User: How does this starting nanobody sit on its target, a bacterial DUF6884 domain-containing protein?

Target: MKKIVLVSCVKSKLKYPAKAKDLYTSTLFQSNLQYAYQLEPDAIYILSAKYGLLDLDQIIAPYEMTLNTMTEAEKKGWSRRVLDVLQKKADLKSDLFVILAGMNYRKYLLPELTHYEIPLEGLSFGRQLQELKRRIS

Starting nanobody: QLQLVESGGGLVQAGGSLRLSCTASGSTDSMGWFRQGPGKEREFVAYIMLLNGIKYYADSVKGRFTISRDNAKNTLYLQMNSLKSEDTAVYYCAANAWSDGGLILVWGKGTRVTVSS

The two are predicted to dock like this:
């Protein structure tokens, strides 16, 4: 049984190619990533609107794509592609998934994950930052 | 699996030019150049998206370096002009490719560039 953290991408990005963990520049993303490290998980993956499931060290170019403007069919297609990759790296039935991602990114992933937590569920943006600050040692 | 072979490195005087090559053994989504100077972390130099041709350059090399691709030969080039001592580094080719496990990153072994005064 593994602990897997999923962190969604954000709009704010560097203007040049970088490792995925460095590409996304918002305070929320970086705080989520710092919290993810603190959990000492077996793996951390980034949920990229363009690329699907990314390793932290994967180098990618910046892009202008978001699930927030996708149709429900498009979000379902995106989620299936993510799950197809994720199931090769984890056990969707037995592993624990910690979800640091908004509704549009998690909505169609969660039904396929047996064990998950959403630590910041229900919190506004500002409250998420406050809660992350409290949880980060 | 996917292999990247760099060539073209060497010793050159400041103000001179070099052309680096990187040949890929298979299909790639995007390719670029990174470099690692003495005692420094590996840093971005130039990158190209193969589908739409968009190119990226680090601020430190804009106007001096040009990235290009010969699709028929699966070969990436970096033309480096007006070289400075601070350009001394091992230059690495990198490429993104799709595999069964998602997008993967492949690195070449690197080619050394030394810029002398």
């Amino acid at each position: 049984m593994k602990k897997i953290v999923l962190v969604s991408c954000v709009k704010s990005k560097l203007k040049y190619p970088a490792k995925a963990k460095d590409l996304y520049t918002s305070t929320l993303f970086q705080s989520n990533l710092q919290y993810a490290y603190q959990l000492e998980p077996d793996a951390i993956y980034i949920l990229s609107a363009k690329y699907g499931l990314l390793d932290l060290d994967q180098i990618i170019a910046p892009y202008e794509m978001t699930l927030n403007t996708m149709t429900e069919a498009e979000k379902k297609g995106w989620s299936r592609r993510v799950l197809d990759v994720l199931q090769k790296k984890a056990d969707l039935k037995s592993d624990l998934f910690v979800i640091l991602a908004g509704m549009n990114y998690r909505k169609y992933l969660l039904p396929e994950l047996t064990h998950y937590e959403i630590p910041l569920e229900g919190l506004s943006f500002g409250r998420q930052l406050q809660e992350l600050k409290r949880r980060i040692s | 699996q996917l292999q990247l072979v760099e060539s073209g490195g060497g010793l050159v005087q400041a103000g001179g030019s070099l052309r680096l090559s990187c040949t890929a053994s298979g299909s790639t989504d995007s390719m670029g150049w990174f470099r690692q100077g003495p005692g420094k972390e590996r840093e971005f130099v130039a990158y190209i998206m193969l589908l739409n041709g968009i190119k990226y350059y680090a601020d430190s090399v804009k106007g001096r370096f040009t990235i290009s691709r010969d699709n028929a030969k699966n070969t990436l080039y970096l033309q480096m002009n007006s070289l400075k001592s601070e350009d001394t580094a091992v230059y690495y080719c990198a490429a993104n490719a799709w595999s069964d496990g998602g997008l993967i990153l492949v690195w070449g072994k690197g080619t050394r560039v030394t810029v002398s005064s």

Expert: Every structure and outcome here is computed, not measured. Numbering runs sequentially along each chain, without an antibody scheme.

The binder mainly covers target loops. Its Phe34, Leu105 and Trp107 gather around target Ile59, while its Asn96 hydrogen-bonds to target Gln58 and the Ile59 backbone. Binder Phe44, Tyr47, Met49 and Tyr56 cover a patch formed by target Tyr16, Pro17, Ala61 and Pro62. Binder Trp98 and Leu103 meet target Tyr51. This design is our first reference, meaning the best so far, on which each mutant is built.

User: Imagine changing binder glycine 101 to tyrosine and leucine 103 to threonine. How would affinity compare?

Expert: Predicted affinity is far lower. In the reference, Gly101 grazes target Val85, Lys88 and Lys89, and Leu103 rests against target Tyr51, Leu54 and Gln58. The mutant cannot be placed reliably. Added bulk at 101 or lost hydrophobic packing at 103 could be responsible.

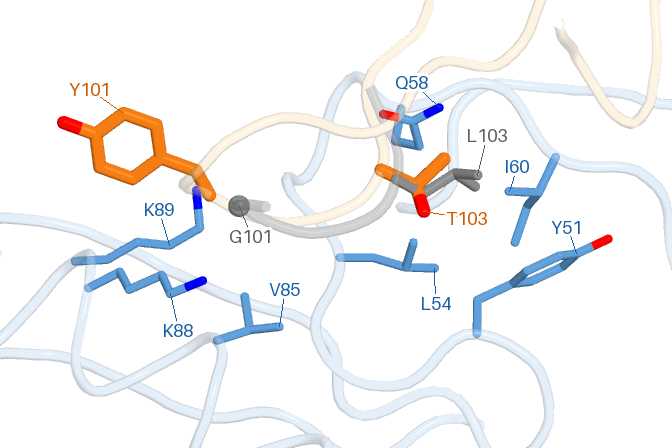
Glycine 101 to tyrosine and leucine 103 to threonine, overlaid on the reference pose near target Tyr51, Gln58 and Val85, with old side chains gray, new ones orange and target residues blue. Only one of the repeated predictions is pictured each time, with dashes for its possible hydrogen bonds; the description keeps to bonds found in a majority of the models.

User: How would you categorise glycine 102 to glutamate?

Expert: Affinity-enhancing, by prediction. Glycine only brushes target Val85, whereas glutamate lies against it and forms a salt bridge with target Lys89. These gains apparently outweigh the like charge of nearby target Asp55. This mutant becomes the reference.

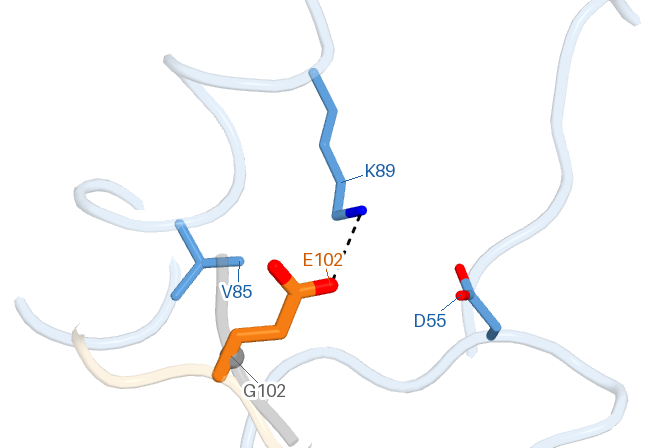
Glycine 102 to glutamate, with target Asp55, Val85 and Lys89.

User: Does tyrosine 56 to leucine cost us any binding?

Expert: Yes, much of the predicted binding is lost. Tyr56 spans target Tyr16, Pro17, Ala61 and Pro62, and with leucine no dependable pose emerges. Flat aromatic rings stack well against prolines, which a branched leucine probably cannot imitate.

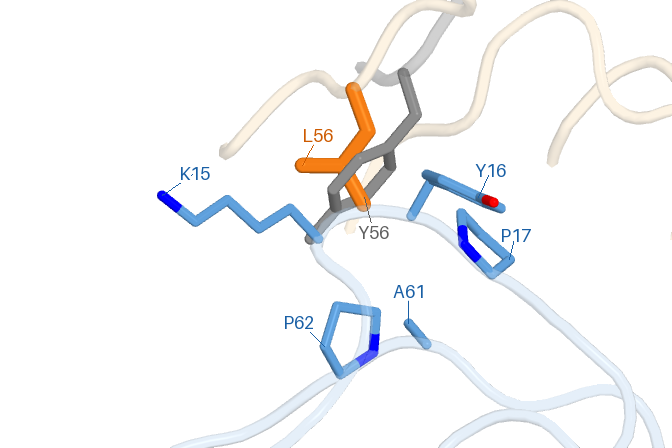
Tyrosine 56 to leucine, with target Tyr16, Pro17, Ala61 and Pro62.

User: Does methionine 49 to alanine, together with glutamate 102 to leucine, disrupt association?

Expert: Yes, modelled association is severely disrupted. The reference has Met49 against target Ala61 and Glu102 paired with target Lys89, while the mutant's placement is uncertain. Alanine has less reach and leucine has no charge, so either change could contribute.

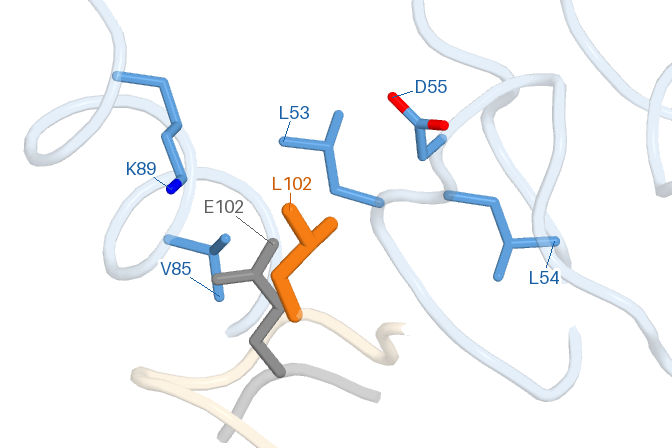
Glutamate 102 to leucine, with target Asp55, Val85 and Lys89.

User: Suppose the only change is tryptophan 98 to methionine. How does affinity compare?

Expert: It is predicted to be lower than the reference's. Trp98 leans on target Tyr51, but methionine finds no lasting contact. A broad, rigid ring seems to suit that tyrosine better than a flexible chain.

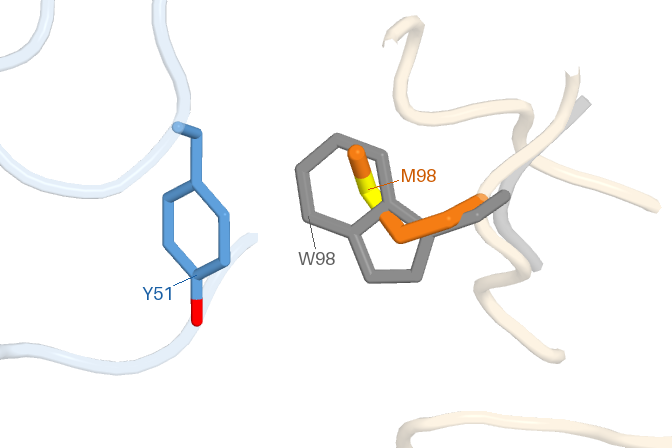
Tryptophan 98 to methionine, with target Tyr51.

User: Which category fits glutamate 102 to valine?

Expert: Strongly affinity-reducing, as computed. Valine keeps the contact with target Val85 and removes the like charge near target Asp55, but gives up the salt bridge to target Lys89. Hydrophobic contact alone appears to be a poor substitute for that pairing.

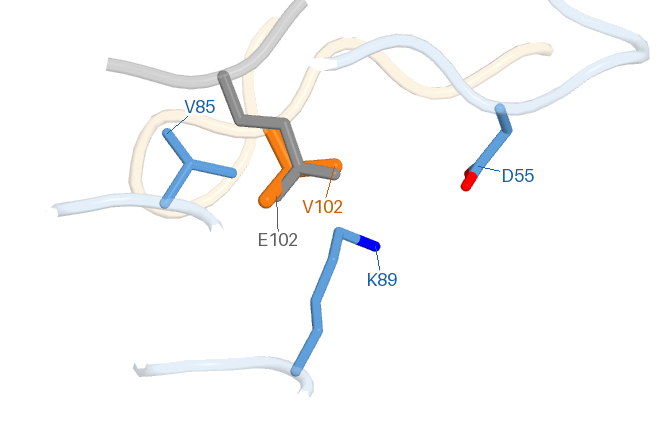
Glutamate 102 to valine, with target Asp55, Val85 and Lys89.

User: Is there any cost to changing glycine 101 to alanine and leucine 103 to histidine?

Expert: Yes, a large loss of binding is predicted. Gly101 hardly reaches target Val85, while Leu103 sits against target Tyr51 and Gln58. The mutant has no trustworthy pose. Replacing that leucine with a polar ring is the likelier cause, though the paired changes leave this open.

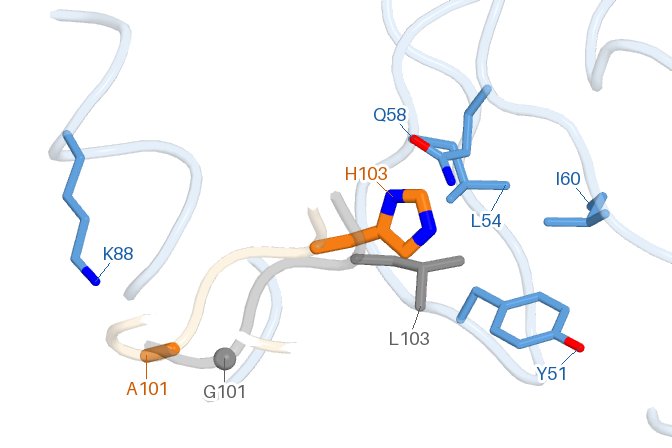
Glycine 101 to alanine and leucine 103 to histidine, overlaid on the reference pose near target Tyr51, Gln58 and Lys88.

User: Does isoleucine 104 to glutamate disrupt association?

Expert: Yes, predicted association weakens. Both side chains only skim target Gln58, so the contacts do not explain the decline.

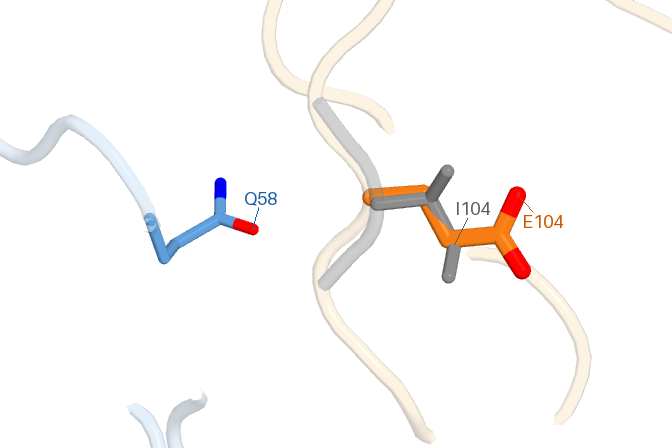
Isoleucine 104 to glutamate, with target Gln58.

User: Picture a mutant with just leucine 103 to serine. Where does its affinity stand?

Expert: Far below the reference, by prediction. Leucine nestles against target Tyr51 and Gln58, and with serine the binder cannot be positioned with confidence. Serine is probably too small and polar to fill that space.

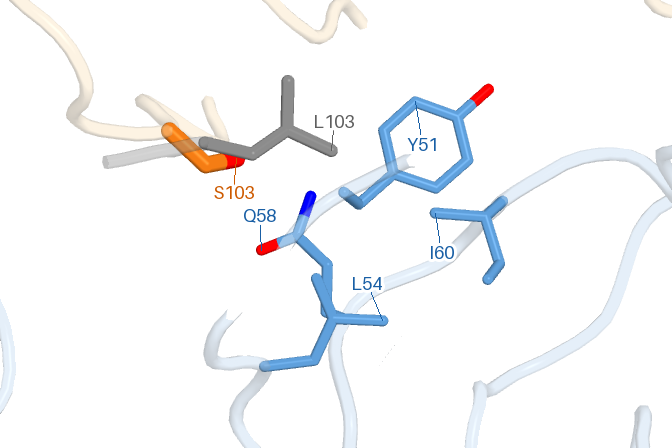
Leucine 103 to serine, overlaid on the reference pose near target Tyr51, Leu54 and Gln58.

User: How would you classify leucine 105 to lysine?

Expert: Affinity-reducing, as modelled. Both residues lie against target Ile59, so no lost contact accounts for it. Lysine may pay for bringing an unpaired charge beside a hydrophobic side chain.

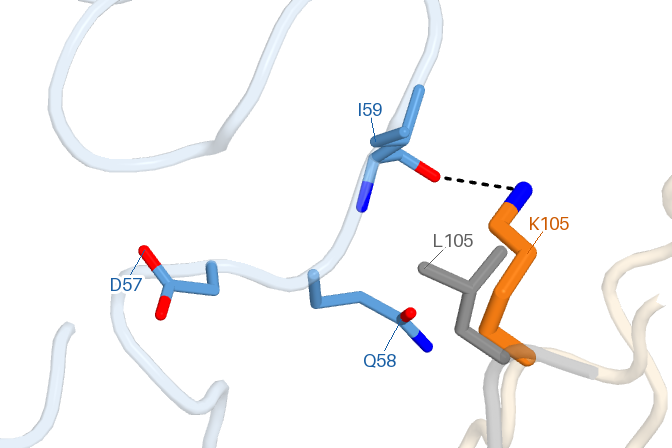
Leucine 105 to lysine, with target Asp57, Gln58 and Ile59.

User: Do we give up any binding with leucine 103 to asparagine?

Expert: Yes, predicted binding falls sharply. Where leucine meets target Tyr51 and Gln58, asparagine yields no reliable arrangement. It resembles leucine in shape but ends in a polar amide, suggesting that hydrophobic character matters here.

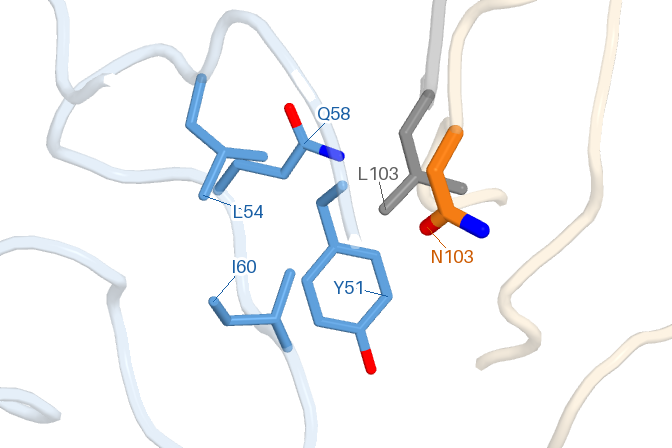
Leucine 103 to asparagine, with target Tyr51, Leu54 and Gln58.

User: Is association disrupted by asparagine 96 to proline?

Expert: Yes, severely in the prediction. Asn96 hydrogen-bonds to target Gln58 and the Ile59 backbone. With proline the binder adopts a different pose, in which this residue merely grazes target Ala61. Proline cannot donate hydrogen bonds and also constrains the backbone, and either effect could move the binder.

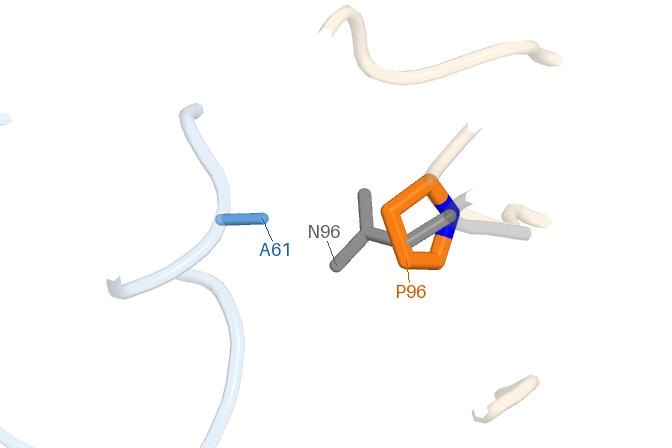
Asparagine 96 to proline near target Ala61, with the reference binder overlaid on the new pose.

User: Imagine leucine 103 to valine alone. How would affinity compare?

Expert: Expected affinity is far lower. Leucine's fit against target Tyr51 and Gln58 gives way to an uncertain pose. Valine is hydrophobic too, but shorter and branched closer to the backbone, so reach and shape probably matter as well.

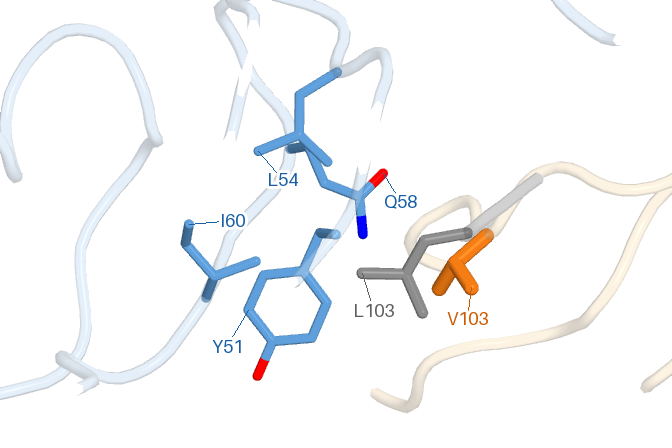
Leucine 103 to valine, overlaid on the reference pose near target Tyr51, Leu54 and Gln58.

User: How would you categorise leucine 105 to glutamine?

Expert: Affinity-enhancing, by prediction. Glutamine keeps leucine's contact with target Ile59, hydrogen-bonds to that residue's backbone and also rests on target Gln58. Elsewhere, target Gln58 gains a hydrogen bond from the backbone of binder Leu103 and loses the one from binder Asn96. A neutral amide seems to supply both packing and a polar match, where lysine supplies only packing. This mutant, which retains Glu102, becomes the reference.

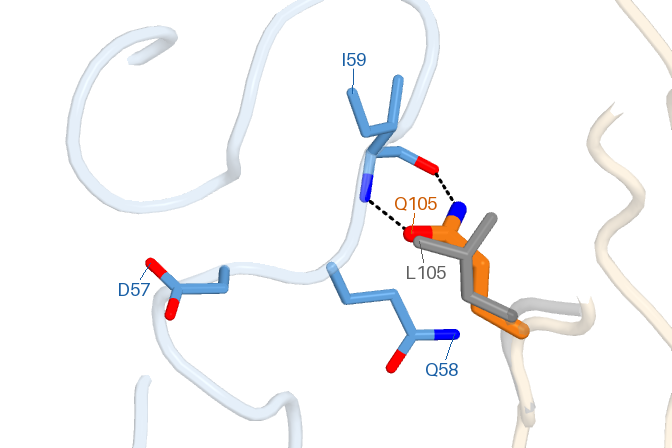
Leucine 105 to glutamine, with target Asp57, Gln58 and Ile59.

User: Does methionine 49 to asparagine, with leucine 50 to valine, cost anything?

Expert: Yes, predicted binding drops. Met49 presses on target Ala61, whereas asparagine only brushes target Lys50. Binder position 50 has no consistent contact with either side chain. Lost packing at 49 is plausible, but the two changes are not separated.

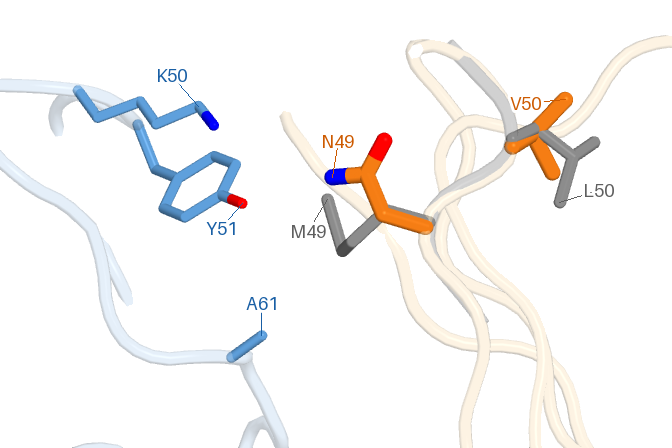
Methionine 49 to asparagine and leucine 50 to valine, with target Lys50, Tyr51 and Ala61.

User: Does isoleucine 104 to lysine disrupt association?

Expert: No, modelled association is about the same. Isoleucine skims target Gln58, while lysine sits near the like charge of target Lys89. Binder Asn96 regains its hydrogen bond to target Gln58, perhaps offsetting the repulsion. The reference keeps isoleucine.

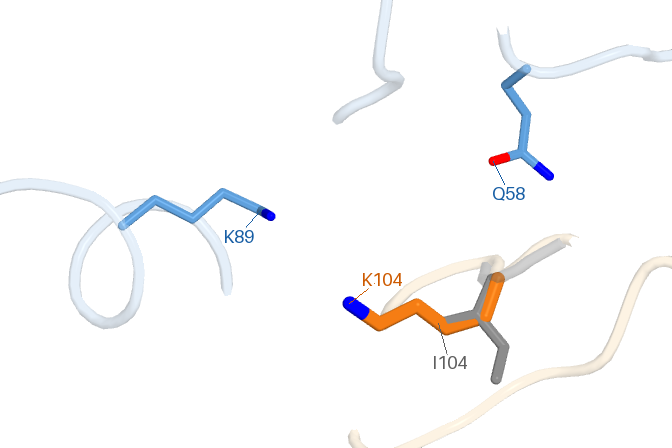
Isoleucine 104 to lysine, with target Gln58 and Lys89.

User: Consider aspartate 29 to glutamate plus glycine 101 to serine. How does affinity compare?

Expert: Predicted affinity is higher. Asp29 scarcely reaches target Tyr51, but glutamate, one carbon longer, lies against it and forms a hydrogen bond. Ser101 trades glycine's glancing contact with target Val85 for packing against target Arg81. Either or both could bring the gain, and both enter the reference.

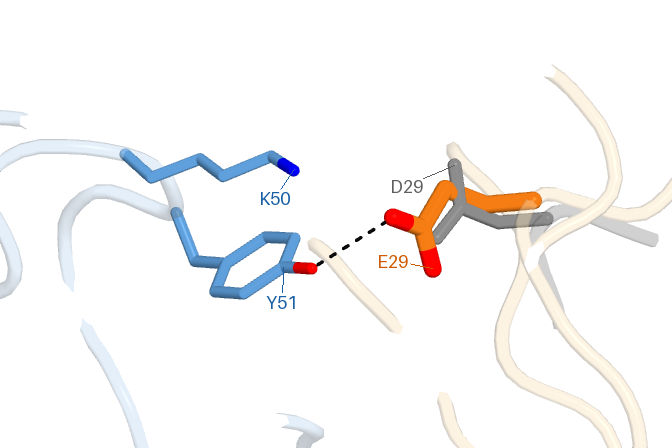
Aspartate 29 to glutamate, with target Lys50 and Tyr51.

User: Which category fits leucine 50 to threonine?

Expert: Affinity-neutral, as computed. Neither residue engages the target steadily. Binder Glu29 loses its hydrogen bond to target Tyr51, and binder Met49 its contact with target Ala61, so the contacts do not explain why the outcome holds. The reference keeps leucine.

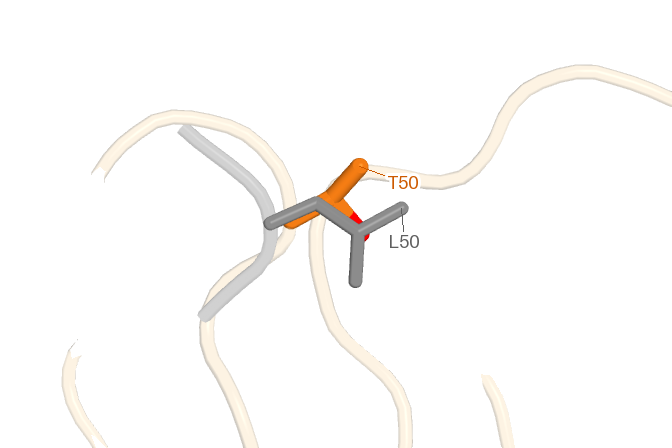
Leucine 50 to threonine, with no target residue near enough to draw.

User: Which design is best overall?

Expert: The one combining aspartate 29 to glutamate, glycine 101 to serine, glycine 102 to glutamate and leucine 105 to glutamine. It is predicted to bind far better than the start, with a confidently modelled interface.

Final nanobody: QLQLVESGGGLVQAGGSLRLSCTASGSTESMGWFRQGPGKEREFVAYIMLLNGIKYYADSVKGRFTISRDNAKNTLYLQMNSLKSEDTAVYYCAANAWSDSELIQVWGKGTRVTVSS

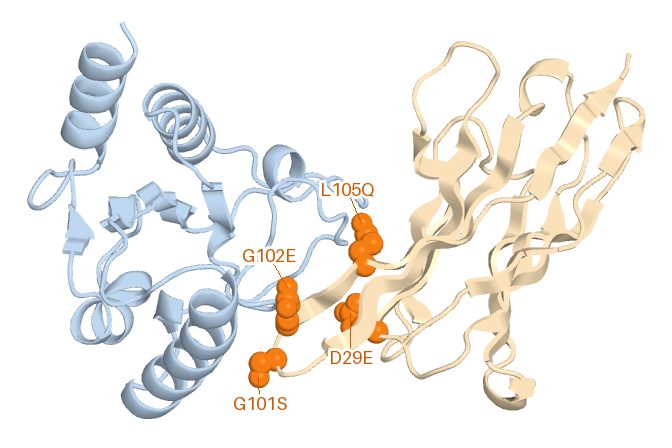
The final complex, with the target pale blue, the binder pale orange and side chains that differ from the start as orange spheres.

User: What does this target want from a binder?

Expert: The predictions favor close aromatic and hydrophobic packing: binder Tyr56 over target Pro17 and Pro62, and binder Trp98 and Leu103 against target Tyr51. Binder Met49 on target Ala61 probably helps, though it is never changed alone. Binder Phe34 and Trp107 on target Ile59, and binder Phe44 and Tyr47 on target Pro17, persist but are untested.

They also favor polar side chains that reach a partner: binder Asn96 and Gln105 bonding to the target's Ile59 backbone, and binder Glu102 pairing with target Lys89. Binder Glu29 and Ser101, meeting target Tyr51 and Arg81, are favored as a pair.

Within the binder, threonine at 50 and lysine at 104 are tolerated. The predictions argue against shorter or polar residues at 103, losing the rings at 56 or 98, proline at 96, valine at 102, glutamate at 104 and lysine at 105.